# Substitutions in a minibinder against an HTH hxlR-type domain

A phenylalanine on one helix of the target, a bacterial HTH hxlR-type domain-containing protein, was the focus of a cluster of side chains from a 94-residue minibinder. All structures and binding outcomes described here were computed, and none was measured.

Target sequence: MGKVGTFGYIFMKDKEKKFSRTEAPHKSAQMVEAIYGCKWSLTVYQLLARGINRPGEMVRSVEGLTTKVLNQCLKRNIEFGILERVSYNEVPPRVEYKVTVFGEKFMEILDELEKLQRAIEKQI

Starting binder: MKKYKGSFELAFFVLQRADELLRMVEFMERTGINDQEIKKRALKIANKMVDLVQYMIEEGYFDGPSEELKKVKEKIKETLDELMEKIKKLLAKQ

Predicted complex (target, then binder):
């Protein structure tokens, strides 16, 4: 079951274990950016797929991502029902983000769009 | 709940993209361009897109008390039904 598919190229440097923003010219990334105005959404989905679900960890893991920009992106994804915010009443408090059932279905469509784009590009 | 706030916009956007994929398949059939992999993938995606919007309807994403919301929900249903019929016809040709 592909809960969060591969939406594009993640540049991973094993030396530092950091992600760069997903900037490959993938149709799915362009679609998400066009819908939301948030260019980091696809990157956030890829982080979630790898188990990185706390906002502080997301910021530390991605070069160029600030807390302010991340929070705007997360809020947008919650408004569309793709993500949900889960608060744990611990000391100190812990917040995580999770993909909803709707979000999983949406991400499957994004993955299939990317596969279609690659198939089209092979038609020289 | 805030999870519904963008749902109408997202649904119309998804349905518009499904329609674009189906128009591409129709163009390929009309012109004799016979890339079966491209047509098959486009139809699969369009079908998933309409299924997603059907899921949203079934889960109550568009339910609300106002007449304006009821009208928008009905427009979504009408568009969905049109696209589902088009997909059915195109699949029958494959």
């Amino acid at each position: 079951m592909g809960k969060v598919g591969t939406f594009g190229y993640i540049f991973m440097k094993d030396k530092e274990k950091k992600f760069s923003r997903t900037e490959a010219p993938h149709k799915s990334a362009q679609m998400v950016e066009a819908i939301y105005g948030c260019k980091w959404s696809l990157t956030v989905y890829q982080l979630l797929a790898r188990g990185i679900n706390r906002p502080g960890e997301m910021v530390r893991s991605v070069e160029g991502l600030t807390t302010k920009v991340l929070n705007q992106c997360l809020k947008r994804n919650i408004e569309f029902g793709i993500l949900e915010r889960v608060s744990y009443n611990e000391v100190p408090p812990r917040v995580e983000y999770k993909v909803t059932v709707f979000g999983e279905k949406f991400m499957e469509i994004l993955d299939e769009l990317e596969k279609l784009q690659r198939a089209i590009e092979k038609q020289i | 709940m805030k999870k519904y706030k963008g749902s109408f916009e997202l649904a119309f956007f998804v349905l518009q993209r499904a329609d674009e994929l189906l128009r591409m398949v129709e163009f390929m059939e009309r012109t004799g361009i016979n890339d079966q992999e491209i047509k098959k993938r486009a139809l699969k995606i369009a079908n998933k897109m309409v299924d997603l919007v059907q899921y949203m309807i079934e889960e109550g994403y568009f339910d609300g008390p106002s007449e304006e919301l009821k009208k928008v929900k009905e427009k979504i249903k009408e568009t969905l039904d049109e696209l589902m019929e088009k997909i059915k016809k195109l699949l029958a040709k494959q």

That residue, target Phe102, was surrounded by binder Leu10, Leu52, Tyr55, Met56 and Tyr61. The binder's second helix ran on along target Ile109, Leu113 and Leu116. Each mutant was made from the current lead, initially the starting binder, and compared with it.

## p.Lys5Arg

Binder Lys5, in the loop before the first helix, only grazed target Glu79. Arginine was predicted to be neutral and was not kept. It found no stable partner, although binder Arg41 gained a salt bridge to target Glu112.

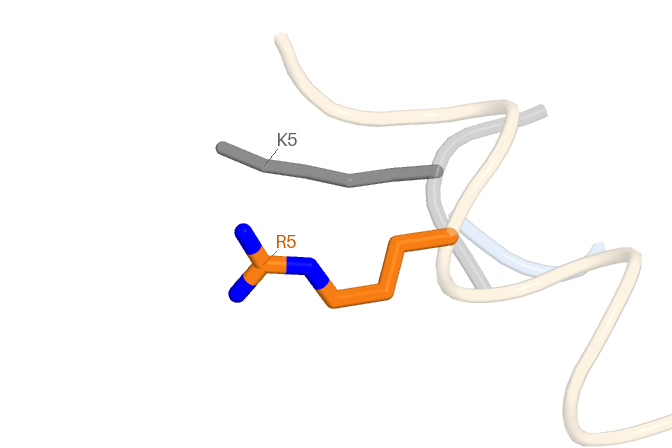
Position 5 in p.Lys5Arg, with no target residue near enough to draw; close-ups show the old side chain gray, the new one orange and target residues blue. The close-ups each come from a single predicted structure, whose polar contacts are dashed; the text goes by what most predictions agree on, which may be fewer bonds.

## p.Leu52Ala

Leu52, on the binder's second helix, lay against target Phe102, Lys105, Phe106 and Ile109. Predicted affinity rose with alanine, and this mutant became the current lead. Ala52 retained only Phe102 and Lys105, but binder Leu10 now reached target Ile82 and Phe106. The smaller side chain probably let the neighboring hydrophobic surfaces fit together more closely.

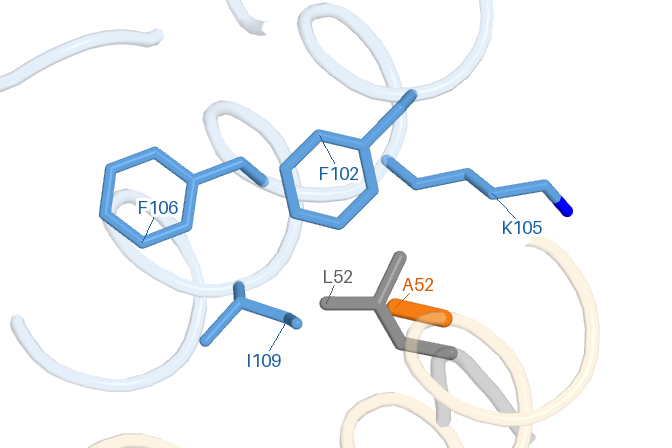
p.Leu52Ala beside target Phe102, Lys105, Phe106 and Ile109.

## p.Glu9Leu + p.Ala42Leu + p.Lys44Tyr + p.Tyr61His

Binder Glu9 lightly touched target Ile35, Arg76 and Phe80, and Ala42 brushed Leu116. Lys44 formed a salt bridge with target Glu112, while Tyr61 rested on Phe102. The combination was predicted to be strongly deleterious. Leu42 packed against Leu116, but Leu9 and His61 held no lasting contact, and Tyr44 met Glu112 without a charge to pair. Reduced cover of Phe102 may have contributed, though no single cause was isolated.

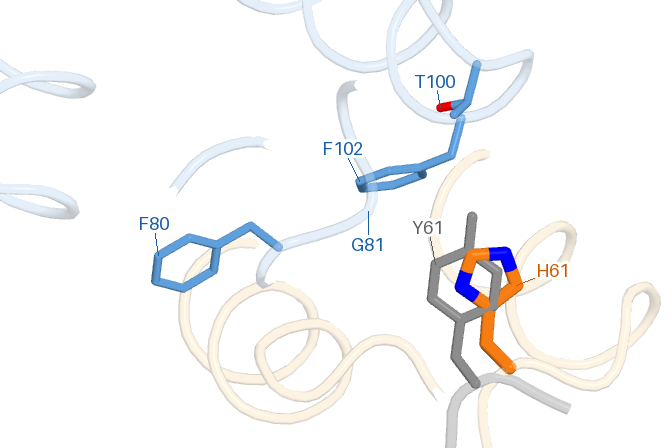
p.Tyr61His with target Phe80, Gly81, Thr100 and Phe102.

## p.Leu21Ala

Leu21, on the binder's first helix, made marginal contact with target Leu116. Alanine left predicted affinity essentially unchanged, and the current lead stood. The contact disappeared, suggesting that it had contributed little.

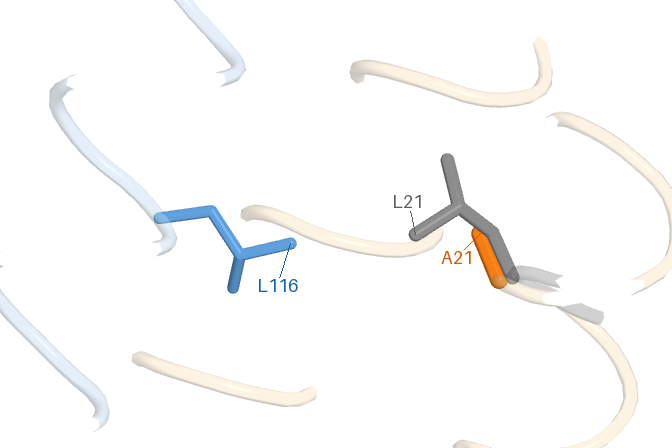
p.Leu21Ala near target Leu116.

## p.Lys44Leu

Binder Lys44 both packed and paired its charge with target Glu112. Leucine was predicted to be neutral and was not adopted. It scarcely reached Glu112, so the salt bridge appeared dispensable, as is common for ion pairs that compete with water.

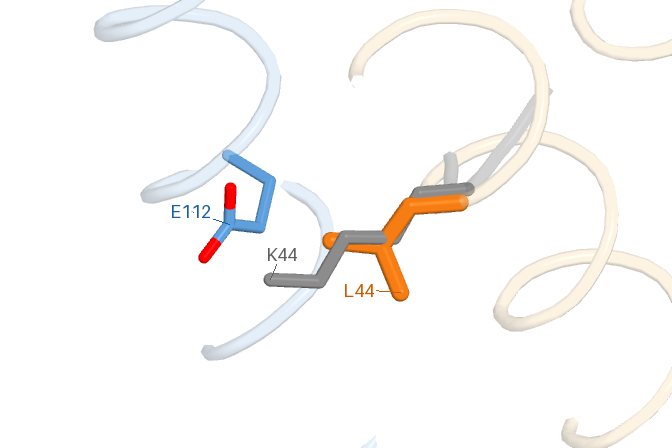
p.Lys44Leu opposite target Glu112.

## p.Leu10Glu

Leu10, on the binder's first helix, sat among target Phe80, Ile82, Phe102 and Phe106. Predicted affinity fell sharply with glutamate. Only the Phe80 contact survived, and binder Tyr61 also came away from Phe102. A carboxylate is costly to strip of water, and this nonpolar pocket probably offered nothing in return.

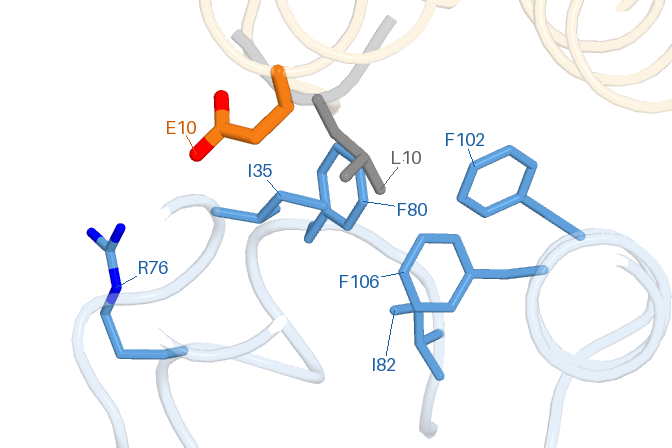
p.Leu10Glu with target Ile35, Arg76, Phe80, Ile82, Phe102 and Phe106.

## p.Ala52Trp

Binder Ala52 touched target Phe102 and Lys105. With tryptophan, predicted affinity was lower. Trp52 added Phe106, Ile109 and a hydrogen bond to the Phe102 backbone, yet binder Leu10 lost target Ile82 and Phe106, and binder Met49 lost Leu113. Like the original leucine, the large ring seemed to make its own contacts at the expense of its neighbors.

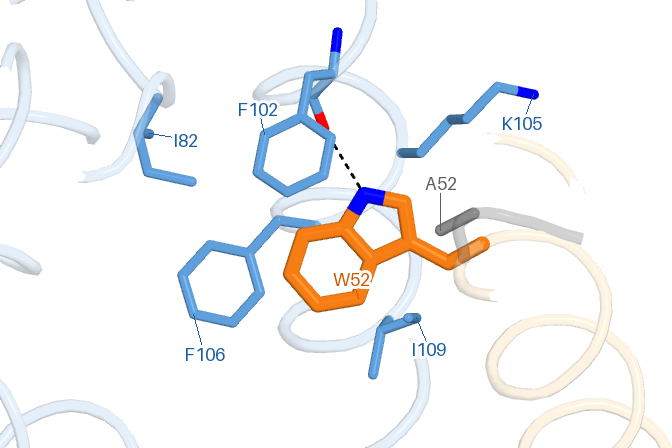
p.Ala52Trp among target Ile82, Phe102, Lys105, Phe106 and Ile109.

## p.Lys5Asn + p.Gly6Val + p.Lys44Tyr + p.Ala52Phe

In the current lead, binder Lys5 lay against target Glu79, and Gly6 shared a backbone-to-backbone hydrogen bond with it. Lys44 paired with target Glu112, and Ala52 met Phe102 and Lys105. Predicted affinity was much lower for this mutant.

Asn5 had no steady partner, Val6 exchanged the hydrogen bond for contact with Phe80, and Tyr44 gave up the salt bridge. Phe52 reached Phe106 and Ile109, while binder Tyr4, Leu10 and Tyr55 lost target Gly81, Ile82 and Val101, respectively. Crowding at positions 6 and 52 was plausible, but the effects could not be separated.

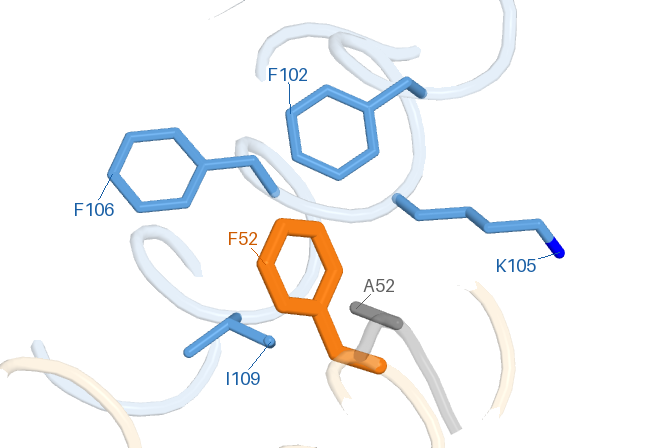
p.Ala52Phe against target Phe102, Lys105, Phe106 and Ile109.

## p.Lys5Pro + p.Lys48Met + p.Val72Ala + p.Ile87Val

Binder Lys5 contacted target Glu79, and Lys48 bridged to Glu108 while lying against Glu112. Val72 and Ile87, on the binder's third helix, had no regular target contact. The set was predicted to be beneficial, and all four substitutions entered the current lead.

Pro5 kept Glu79, Met48 packed against Glu108, Ile109 and Glu112, and Ala72 and Val87 stayed off the interface. Methionine may have covered the nonpolar Ile109 better, and proline may have stiffened the loop, but neither was tested alone.

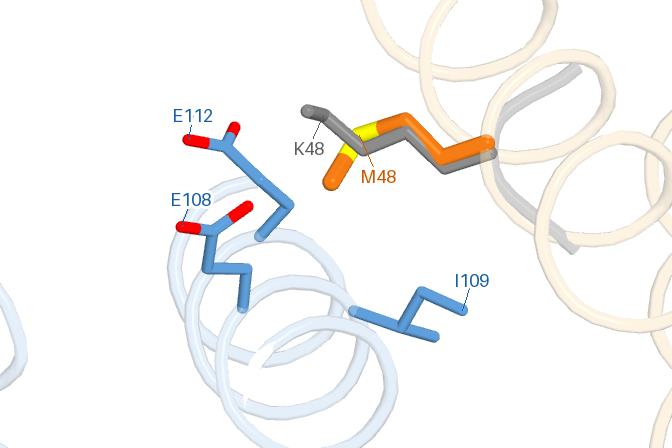
p.Lys48Met alongside target Glu108, Ile109 and Glu112.

## p.Leu10Ala + p.Asp35Glu + p.Ile38Asp + p.Arg41Asn

Binder Leu10 occupied the aromatic pocket, and Asp35 hydrogen-bonded to target Gln123. Ile38 covered target Ala119, Ile120 and Gln123, while Arg41 paired with Glu112 and lay across Lys115 and Leu116. Together, the substitutions lowered predicted affinity.

Ala10 retained only Phe80, and Glu35 touched Gln123 without the hydrogen bond. Asp38 bonded to Gln123 instead and contacted Leu116, which Asn41 hardly reached. Poorer nonpolar packing at both ends of the interface was a likely, though unisolated, cause.

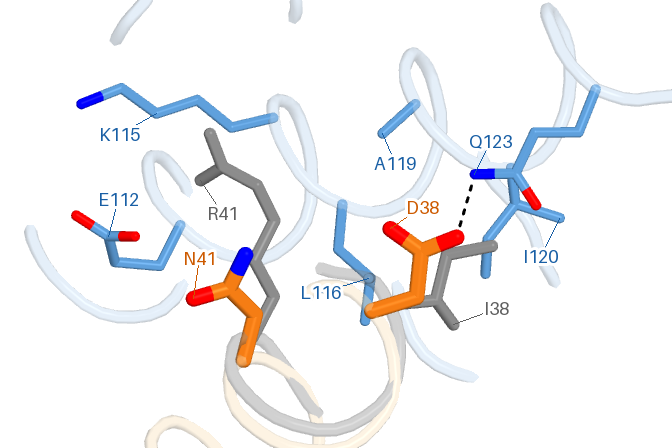
p.Ile38Asp + p.Arg41Asn with target Glu112, Lys115, Leu116, Ala119, Ile120 and Gln123.

## p.Glu37Gln

Glu37, on the binder's second helix, skimmed target Ala119. Predicted affinity held level with glutamine, which was not retained. The same faint contact remained, so charge seemed unimportant at this edge.

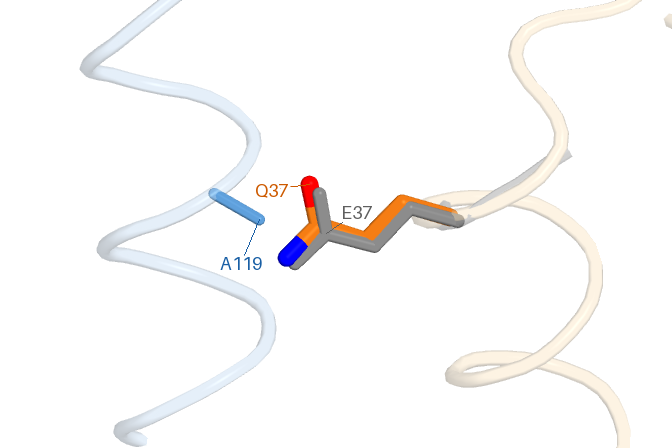
p.Glu37Gln near target Ala119.

## p.Arg17Pro + p.Asp35Glu + p.Ile38Val + p.Lys44Tyr

Binder Arg17 rested on target Met31, Asp35 bonded to Gln123, Ile38 covered Ala119, Ile120 and Gln123, and Lys44 paired with Glu112. This mutant was predicted to be deleterious.

The binder shifted on the target, and Pro17 touched Met31 and Phe106. Glu35 and Tyr44 lost their predecessors' polar bonds, and Val38 made only glancing contacts. Despite new packing along the first helix, binder Gly6 lost its bond to target Glu79, Glu9 its salt bridge to Arg76, and Leu10 its contact with Ile82. Proline may have distorted that helix, although the other substitutions could also have contributed.

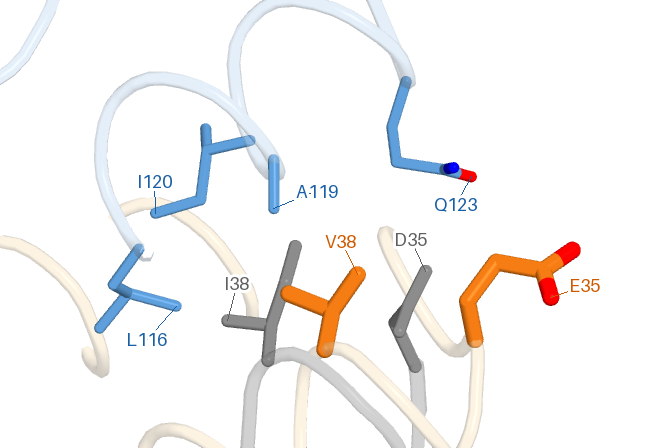
p.Ile38Val + p.Asp35Glu with target Leu116, Ala119, Ile120 and Gln123.

## p.Leu21Asn

Binder Leu21 still lay at the fringe of target Leu116. Asparagine made no clear difference to predicted affinity and was set aside. It kept the slight contact and, like alanine, suggested a tolerant position.

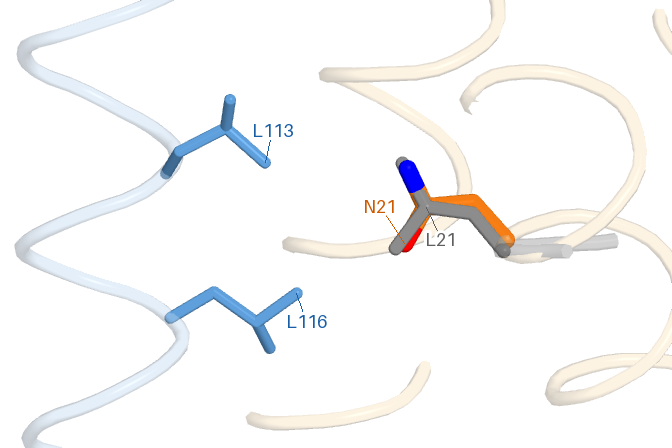
p.Leu21Asn near target Leu113 and Leu116.

## p.Ala42Leu

Ala42, on the binder's second helix, just reached target Leu116. On its own, leucine was predicted to be neutral, leaving the current lead in place. Both Leu42 and binder Ile38 now packed against Leu116, and the contacts did not explain why this brought no gain.

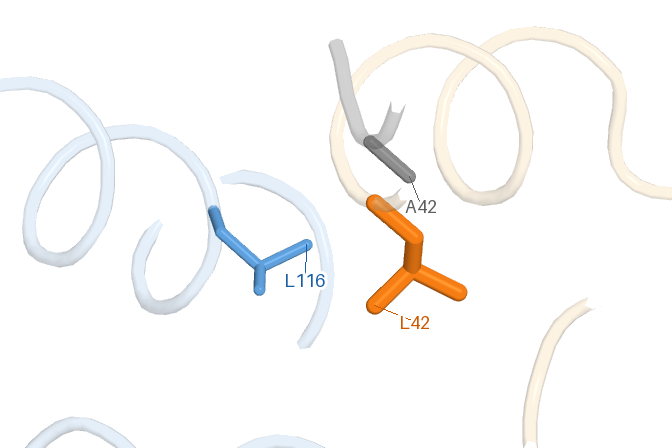
p.Ala42Leu beside target Leu116.

## p.Leu10Arg

Binder Leu10 was enclosed by target Phe80, Ile82, Phe102 and Phe106. Predicted affinity fell with arginine. Arg10 kept only Phe80 of these, reaching instead to target Tyr36 and hydrogen-bonding to the backbone of Ala34 and Ile35. Binder Glu9, Phe13 and Asp35 lost their links to target Arg76, Met31 and Gln123, respectively. As with glutamate, a charged group apparently could not replace the nonpolar packing.

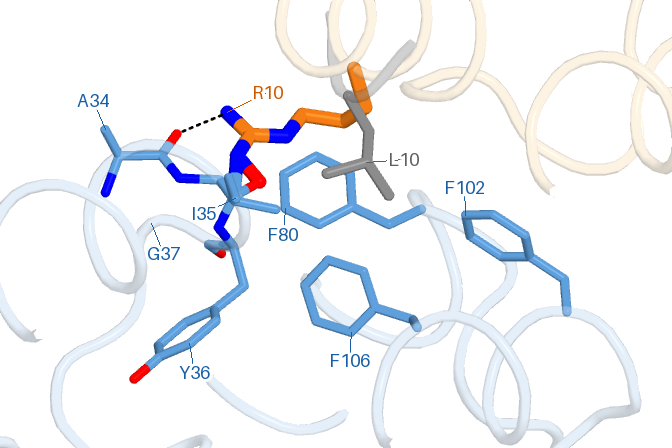
p.Leu10Arg with target Ala34, Ile35, Tyr36, Gly37, Phe80, Phe102 and Phe106.

## p.Arg17Tyr

Arg17, on the binder's first helix, lay against target Met31. Tyrosine gave about the same predicted affinity and was not carried forward. It added contacts with target Lys27 and Leu113, and binder Phe13 gained Ala34, so a broader footprint was evidently not enough.

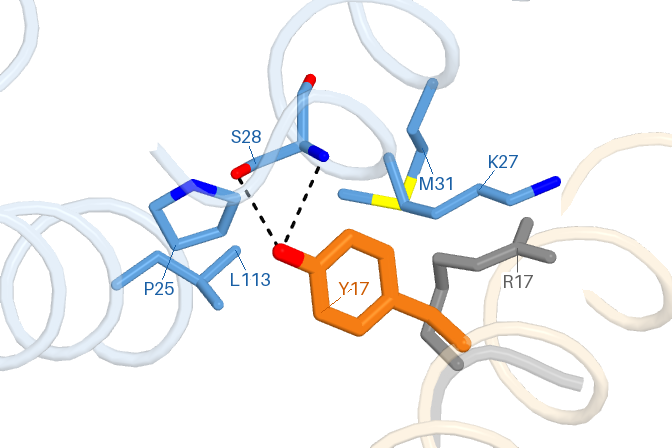
p.Arg17Tyr with target Pro25, Lys27, Ser28, Met31 and Leu113.

## Final design and target preferences

The best design carried p.Lys5Pro + p.Lys48Met + p.Leu52Ala + p.Val72Ala + p.Ile87Val. Its predicted affinity was much higher than that of the starting binder, and its interface was modelled with confidence.

Final binder: MKKYPGSFELAFFVLQRADELLRMVEFMERTGINDQEIKKRALKIANMMVDAVQYMIEEGYFDGPSEELKKAKEKIKETLDELMEKVKKLLAKQ

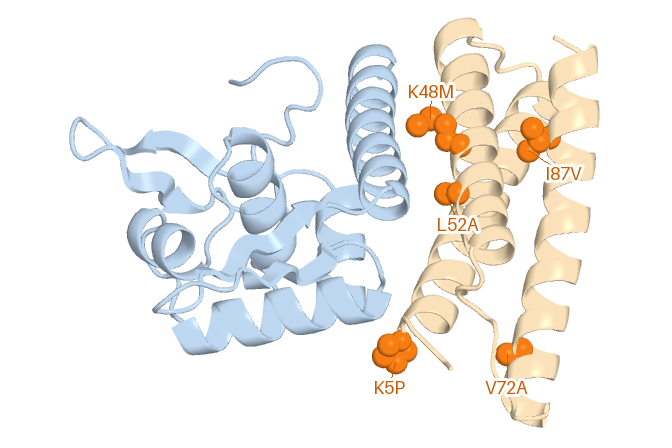
The final complex, with the target pale blue, the binder pale orange and side chains that differ from the start as orange spheres.

The predictions favored leucine at binder position 10, filling the pocket of target Phe80, Ile82, Phe102 and Phe106, and a small residue, alanine, at position 52. Binder Tyr55, Met56 and Tyr61 completed the cover of Phe102, while Phe13 lay on target Met31 and Ile35. Nonpolar binder Ile38, Ile45, Met48 and Met49 followed the target's helical stripe from Ile109 to Ile120. Binder Gly6 and Asp35 hydrogen-bonded to target Glu79 and Gln123, though both were only ever replaced in combinations.

Binder positions 21, 37, 42 and 44 tolerated the single substitutions tried, without predicted gain. The predictions most clearly disfavored charge of either sign at position 10 and bulk at position 52, and more tentatively, helix-breaking proline at 17 and shorter or polar side chains at 38.